Designing a nanobody against a DUF732 protein

The target is a DUF732 domain-containing protein from Pleurocapsales, an order of cyanobacteria. The site is mostly helical, with a little adjoining loop, and mixes hydrophobic, polar and charged side chains.

The target sequence, possibly one domain of the protein, is: MVLRKKATTIKQVVAGIFSLLYLGVGVNNEVLAVALQNPGEFSLILKSEEDLYINAAYNYLVKEGKLTEANLIKKTPDNQIKVGKAYCSMLSAGKTLNEVVDRYRYHIHEMKIGESREKELINLNDALLASAITYLCPEFNPSN

The binder is a 112-residue nanobody, which starts as: EVQLVESGGGLVQAGGSLRLSCVASGITIGDFWMAWYRQPPGNERDWVATIFTDMTYYADSVKGRFTVSRDNAKNTLYLQMNSLEPEDTATYYCWDLPYDIWGQGTLVTVSS

This is the structural model for those sequences.
């Protein structure tokens, strides 16, 4: 999951190729052939928004010392991707971020599962929502 | 308009089983938070079970006896209730997080 320091150099190489693609210059056979000759390095650059979403949520929780929550993401990543997409759907339906947060926190509290487990579930969903508006549905990120 | 409609309640003897349904209309349920709550006669509404994606959670009083599930093709949330006890007597409500709406409830009466 975590990219090593050498991935920074790969980013610089791909930035040049990426500029050509985003300026409307198609990926020609020569560019594709170079990318395929180094598939391990270039495959890291083509990660999906779902991979970015998962990695960001996981890394944030690890950095904050919330290892139980981070481990759940590692064990069930496809399920947590569904969670992020569900939050994006709520926002697309017109809910504000505060409404979404207030609703899941209220209902997790009503589950009366104990303070420790309640906090873990809130921490997990806070991280997932923050990562979703960064990588899955950035149009709802208030920083943009 | 968005509605949740519960059904499947009724009178059952202790030890029996019932399956409650909650049909959503005006929305397509997905992997969102949905829950069952119940209100025993003369008491506050209590949480029973929650489903969110493939994760399920249960109140201690129903663990091992109740199972929450959903069928997205039928736009329906279910509560399978086994080994029913008289203290399970309540009006059962379904709830959904995206719209924060409740159904009208379905009455379950468990006789001893």
């Amino acid at each position: 999951m975590v990219l090593r320091k050498k991935a920074t150099t790969i980013k610089q190489v791909v930035a040049g190729i990426f500029s050509l693609l985003y300026l409307g210059v198609g990926v020609n056979n020569e560019v594709l052939a170079v990318a395929l000759q180094n598939p391990g390095e270039f495959s890291l650059i083509l990660k999906s928004e779902e991979d970015l979403y998962i990695n960001a949520a996981y890394n944030y929780l690890v950095k904050e010392g919330k290892l139980t929550e981070a481990n759940l993401i590692k064990k069930t990543p496809d399920n947590q991707i569904k969670v992020g997409k569900a939050y994006c759907s709520m926002l697309s339906a017109g809910k504000t971020l505060n409404e979404v947060v207030d609703r899941y926190r209220y209902h997790i509290h009503e589950m009366k599962i104990g303070e420790s487990r309640e906090k873990e579930l809130i921490n997990l969903n806070d991280a997932l929502l923050a990562s979703a508006i960064t990588y899955l549905c950035p149009e709802f990120n208030p920083s943009n | 308009e968005v509605q949740l409609v519960e059904s499947g309640g009724g009178l059952v003897q202790a030890g029996g089983s019932l399956r409650l349904s909650c049909v959503a209309s005006g929305i397509t349920i997905g992997d969102f938070w949905m829950a069952w709550y119940r209100q025993p006669p003369g008491n506050e509404r209590d949480w029973v079970a929650t489903i969110f994606t493939d994760m399920t959670y249960y109140a201690d009083s129903v663990k091992g006896r109740f199972t929450v599930s959903r069928d997205n093709a039928k736009n329906t949330l279910y509560l399978q209730m086994n080994s029913l006890e008289p203290e399970d007597t309540a009006t059962y409500y379904c709830w959904d997080l995206p719209y924060d709406i409740w159904g009208q409830g379905t009455l379950v009466t468990v006789s001893s």

Numbering runs sequentially along each chain, without an antibody scheme. All structures and binding effects here are computed, and however believable they seem, none has been measured. Each candidate carries mutations in the binder and is compared with the parent, the best design so far. The starting parent has no reliable placement on the target.

What do Thr53Lys and Asp54Tyr do together in CDR2? The candidate is expected to be a weaker binder, so the parent stays. The loop gains a positive charge and swaps a negative one for a ring, but neither design docks convincingly, leaving no contacts to explain the difference.

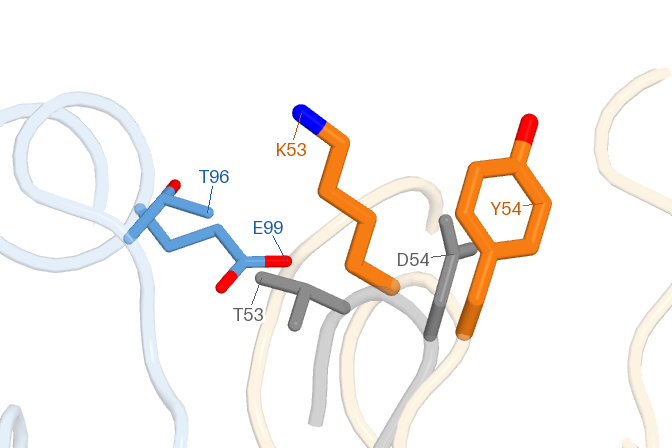
Thr53Lys and Asp54Tyr with target Thr96 and Glu99, the old binder laid onto the new pose; in close-ups, old side chains are gray, new ones orange and target residues blue. The close-ups each come from a single predicted structure, whose polar contacts are dashed; some don't hold up in repeat predictions, and the text doesn't count them.

What about Pro98Tyr in CDR3? It is predicted to bind far more tightly and becomes the parent. A defined pose emerges, with the tyrosine lying against target Ser89 and Met90 and hydrogen bonding to Ser89, including its backbone. Its own backbone bonds to target Arg103. A ring tipped with a hydroxyl suits this partly polar, partly greasy patch, and removing proline may also free the loop to fit.

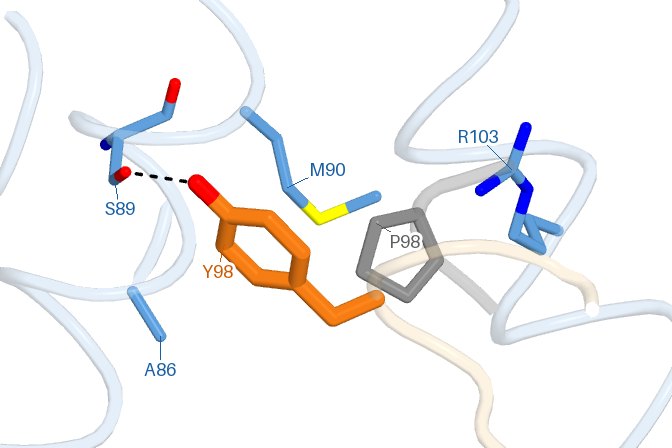
Pro98Tyr with target Ala86, Ser89, Met90 and Arg103.

How does Thr53Asn fare in CDR2? The predicted effect is negative. Threonine rests against target Asn79, whereas asparagine only grazes Asn79, Gln80 and Val83. Threonine's compact, branched shape may fit this spot better.

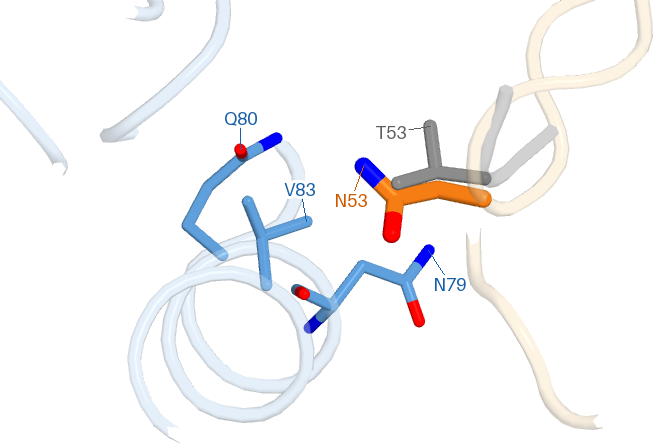
Thr53Asn with target Asn79, Gln80 and Val83.

And Thr50Lys, earlier in that loop? This is predicted to be very harmful. Threonine hydrogen bonds to target His107 and touches both it and Met111; with lysine, the pose becomes uncertain. A long, charged side chain probably has no room here.

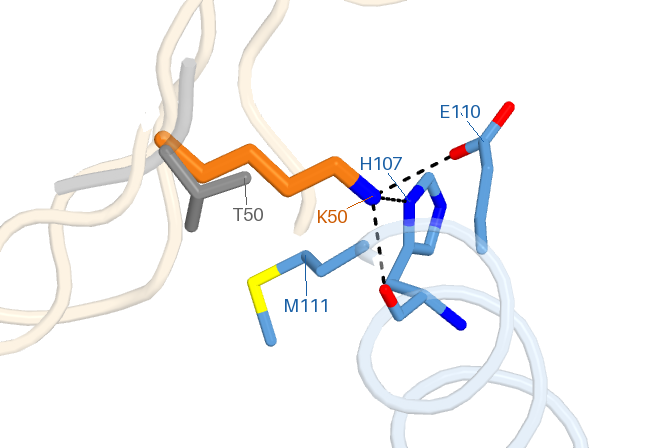
Thr50Lys with target His107, Glu110 and Met111.

What follows from Phe52Asn, also in CDR2? It is predicted to be harmless, though no improvement, and is not kept. Phenylalanine sits against target Val83, which asparagine hardly reaches, while binder Thr53 picks up contact with target Lys82. Either that compensates or the phenylalanine contributes little.

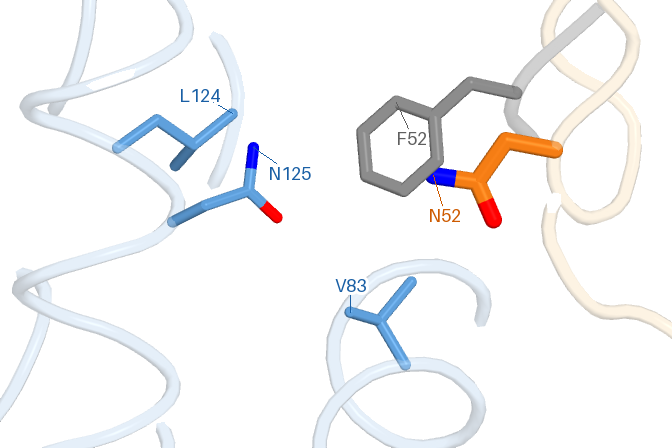
Phe52Asn with target Val83, Leu124 and Asn125.

Suppose we combine Tyr57Phe in CDR2 with Leu97Met in CDR3? This candidate is expected to be a stronger binder and takes over as parent. Either ring at 57 contacts target Met111 and Leu121, hydrophobic partners with little use for a hydroxyl. Flexible methionine keeps leucine's contacts with target Arg103 and Tyr104 but exchanges Met90 for His107. Binder Tyr37 gains a hydrogen bond to target Glu110, and binder Lys63 is no longer close to the like-charged target Arg117. Neither mutation can be credited alone.

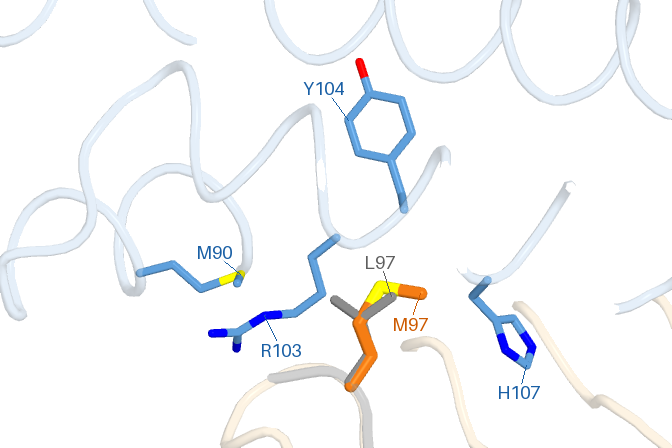
Leu97Met with target Met90, Arg103, Tyr104 and His107.

What does Thr53Asn do in this parent? Binding is predicted to be much weaker. Asparagine keeps the contact with target Asn79 and adds a hydrogen bond to Gln80, but binder Trp33 and Tyr37 lose theirs to target Tyr87 and Glu110. A local gain seems to come at the expense of the wider fit.

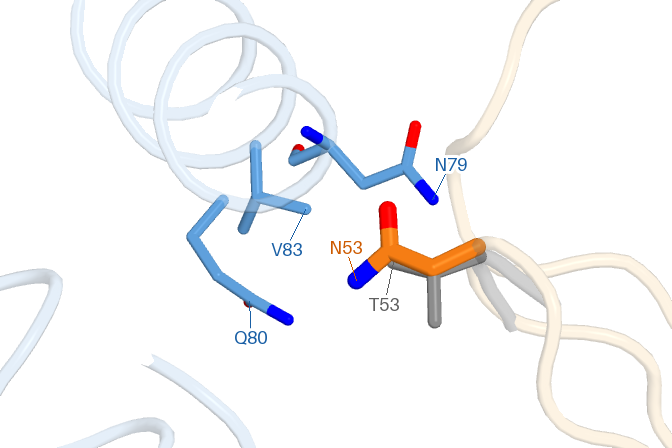
Thr53Asn with target Asn79, Gln80 and Val83.

How about Asp31His in CDR1 with Phe52Tyr in CDR2? The pair is predicted to be helpful, and both mutations are carried forward. Histidine gives up aspartate's salt bridge to target Lys82 but still leans on that residue and hydrogen bonds to Asn79. Tyrosine retains target Val83, adds Leu124, and hydrogen bonds to Gln80 and Asn125. Its hydroxyl plausibly satisfies amides that phenylalanine cannot, though the two contributions are not separated.

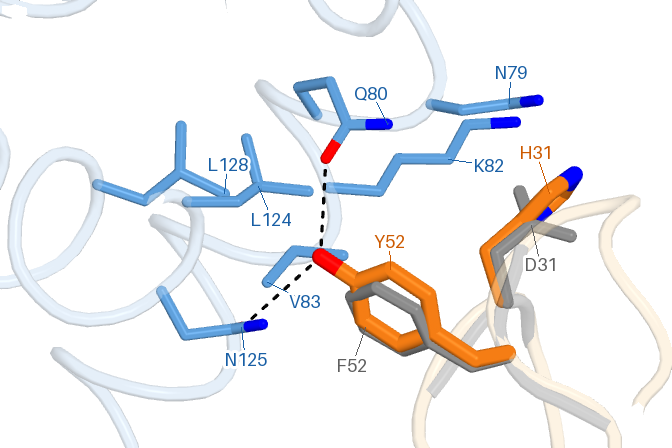
Phe52Tyr and Asp31His with target Asn79, Gln80, Lys82, Val83, Leu124 and Asn125.

What happens with Thr53Arg and Phe57Leu, both in CDR2? The predicted effect is strongly negative. The parent's threonine touches target Asn79 and its phenylalanine covers Met111, Arg117 and Leu121, but the candidate has no dependable pose. The bulky new charge, the missing ring or both could be responsible.

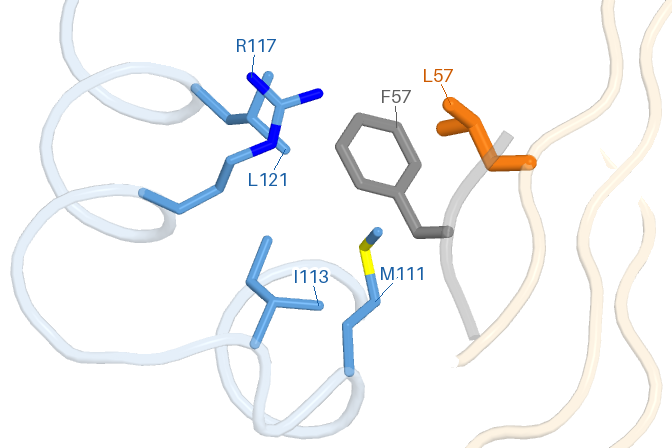
Phe57Leu with target Met111, Ile113, Arg117 and Leu121.

And Thr53Asn, now that its neighbor is Tyr52? The candidate is expected to be a much weaker binder. Both side chains touch target Asn79, yet binder Tyr52 loses its hydrogen bond to target Gln80, and binder Tyr37 stops packing against target Glu110. Threonine may matter mainly for how it positions the loop.

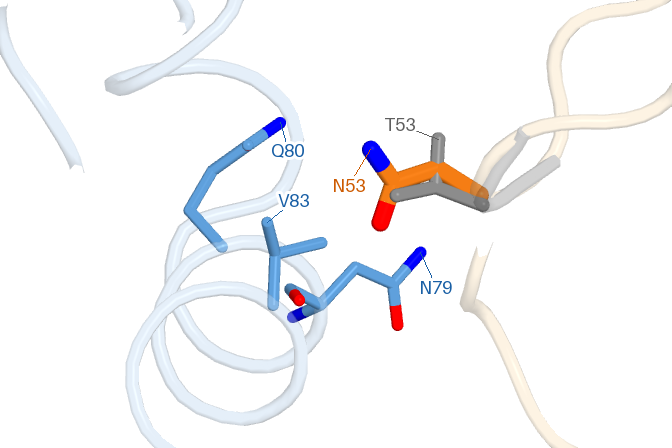
Thr53Asn with target Asn79, Gln80 and Val83.

Where do Thr50Leu in CDR2 and Asp100Gly in CDR3 lead? They are predicted to weaken binding greatly, and no clear pose remains. Leucine cannot make threonine's hydrogen bond to target His107, and glycine has no side chain to lay against target Arg103. Trouble at 50 would agree with the lysine result, but either mutation could contribute.

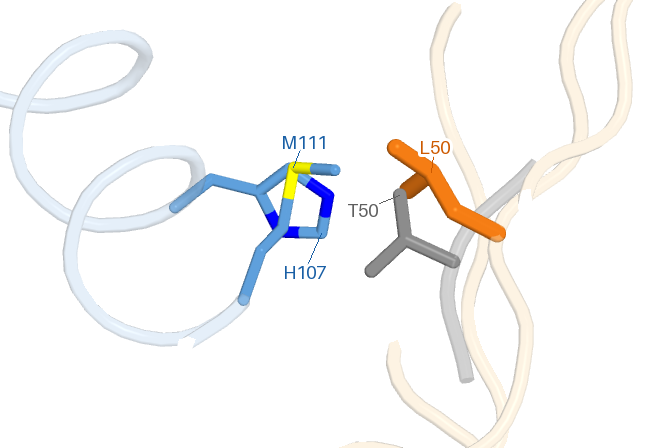
Thr50Leu with target His107 and Met111.

What of His31Asp in CDR1 with Met97Phe in CDR3? Together they are predicted to be very harmful. Aspartate touches target Lys82 but lacks histidine's bond to Asn79. Phenylalanine keeps target Arg103 and Tyr104 and trades His107 for Tyr87 and Met90. Binder Trp33 gains contact with target Tyr104 but loses its bond to Tyr87, binder Phe32 leaves target Met90, and the bond from binder Tyr37 to target Glu110 goes too. The rigid ring may displace its neighbors, although it is not tested alone.

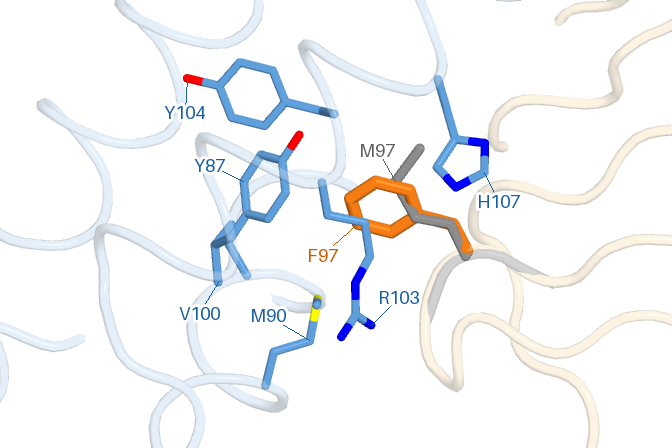
Met97Phe with target Tyr87, Met90, Arg103, Tyr104 and His107.

How does Asp54Gly affect CDR2? This candidate is predicted to bind more weakly. Aspartate only brushes target Thr76 and Asn79, and glycine makes no lasting contact, so the direct loss explains little. Binder Tyr37 also parts from target Glu110, perhaps because a more flexible loop lets the nanobody shift.

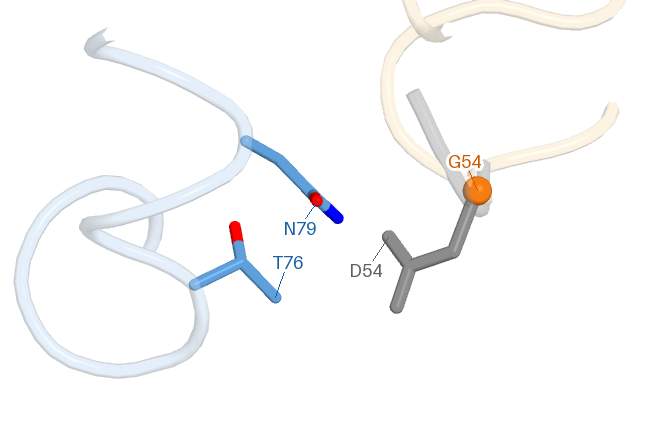
Asp54Gly with target Thr76 and Asn79.

What does Asp100Val do to CDR3? Its predicted effect is negative, and large. Aspartate lies against target Arg103, while valine scarcely meets it. Binder Tyr37 loses target Glu110, and binder Tyr52 loses its bond to target Gln80. A negative charge probably suits the arginine's surroundings, even without a modelled salt bridge.

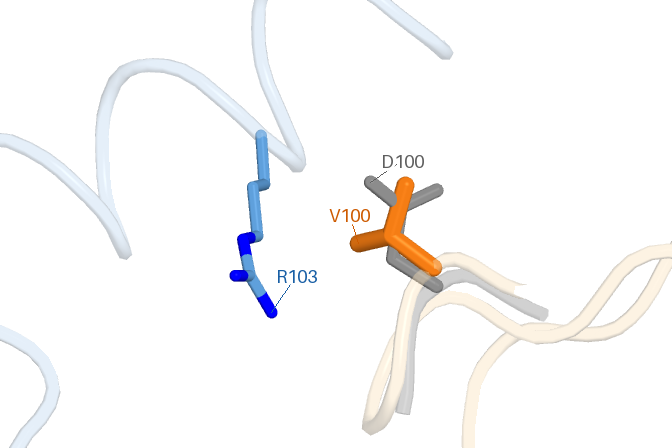
Asp100Val with target Arg103.

And Phe57Leu by itself? We expect a far weaker binder. Leucine only skims target Met111 and Leu121 and misses Arg117, suggesting that this surface needs a ring's breadth. Binder Thr53 now touches target Lys82 and binder Asp54 forms a salt bridge with it, but binder His31 loses that lysine, and binder Trp33 and Tyr37 lose their bonds to target Tyr87 and Glu110.

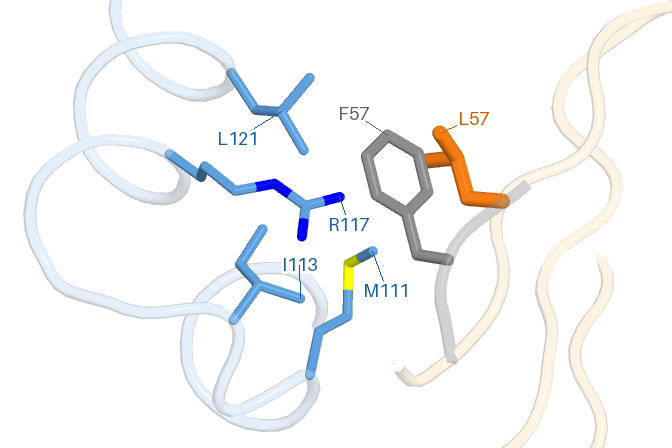
Phe57Leu with target Met111, Ile113, Arg117 and Leu121.

What comes of Phe32Tyr and Trp33Thr in CDR1? Predicted binding is much weaker, and the nanobody no longer finds a settled position. In the parent, phenylalanine nestles among target Val83, Ala86, Tyr87 and Met90, while tryptophan bonds to Tyr87 and covers His107 and Ile108. A hydroxyl may be unwelcome in the first patch, and threonine is probably too small for the second; we cannot apportion the damage.

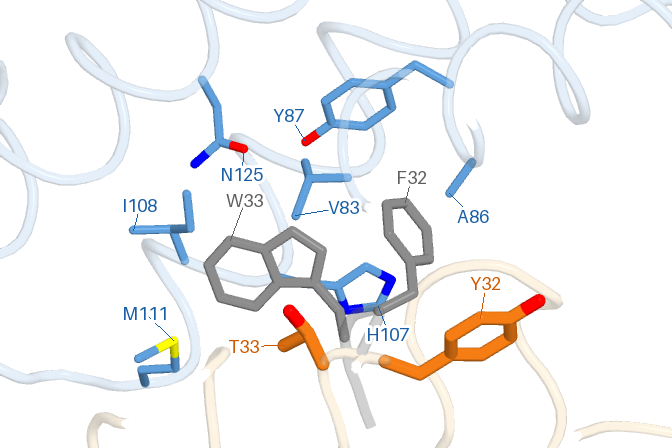
Phe32Tyr and Trp33Thr with target Val83, Ala86, Tyr87, His107 and Ile108.

Suppose Phe57Tyr and Met97Leu restore those two starting residues? The reversal is predicted to be harmful. Tyrosine keeps target Met111 and Leu121 but not Arg117, leucine contacts target Met90 in place of His107, and binder Tyr37 loses its bond to target Glu110. This supports the earlier gain, again only for the pair.

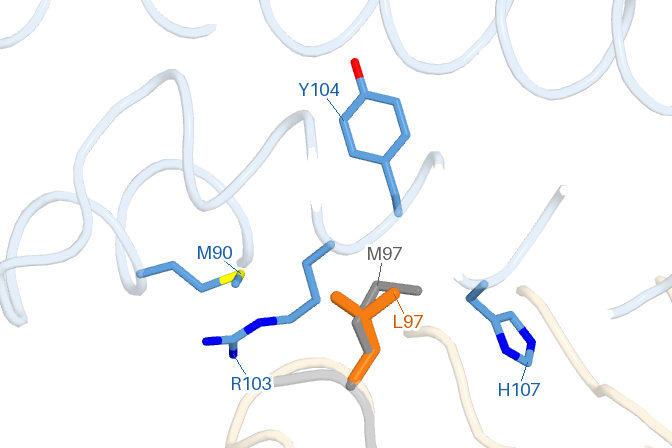
Met97Leu with target Met90, Arg103, Tyr104 and His107.

What about Tyr52His in CDR2 with Asp100Ser in CDR3? The candidate is predicted to bind far more weakly and lacks a trustworthy pose. The shorter histidine may not bridge target Gln80 and Asn125 as tyrosine does, and serine removes the negative charge beside target Arg103. Either could matter.

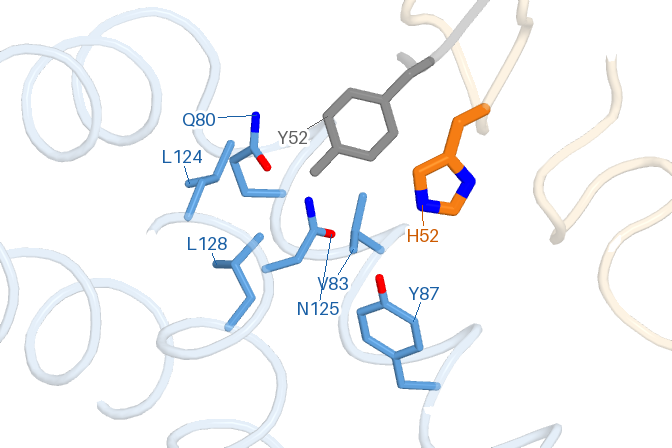
Tyr52His with target Gln80, Val83, Leu124 and Asn125.

The best design overall carries Asp31His, Phe52Tyr, Tyr57Phe, Leu97Met and Pro98Tyr. It has a confidently modelled interface and is predicted to bind far more tightly than the start.

Its sequence is: EVQLVESGGGLVQAGGSLRLSCVASGITIGHFWMAWYRQPPGNERDWVATIYTDMTFYADSVKGRFTVSRDNAKNTLYLQMNSLEPEDTATYYCWDMYYDIWGQGTLVTVSS

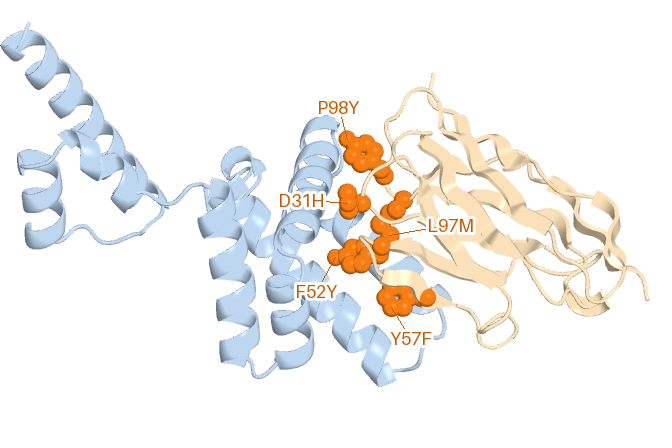
The final complex, with the target pale blue, the binder pale orange and side chains that differ from the start as orange spheres.

So what does this target want? The predictions favor aromatic side chains spread across its helices. The clearest single gain is binder Tyr98, against target Ser89 and Met90. Binder Phe32 and Trp33 cover the patch around target Tyr87, and binder Phe57 spans target Met111, Arg117 and Leu121. Flexible Met97 and hydrogen-bonding His31 and Tyr52 are favored too, each as part of a pair.

The predictions also favor keeping the binder's small polar residues: Thr50 by target His107, Thr53 by target Asn79, Asp54 at the edge and Asp100 by target Arg103. The bond from framework Tyr37 to target Glu110 is worth watching, since many weaker candidates lose it. The binder changes to avoid are lysine at 50, asparagine at 53, glycine at 54, leucine at 57 and valine at 100, along with any that buy one new hydrogen bond or salt bridge at the cost of contacts elsewhere.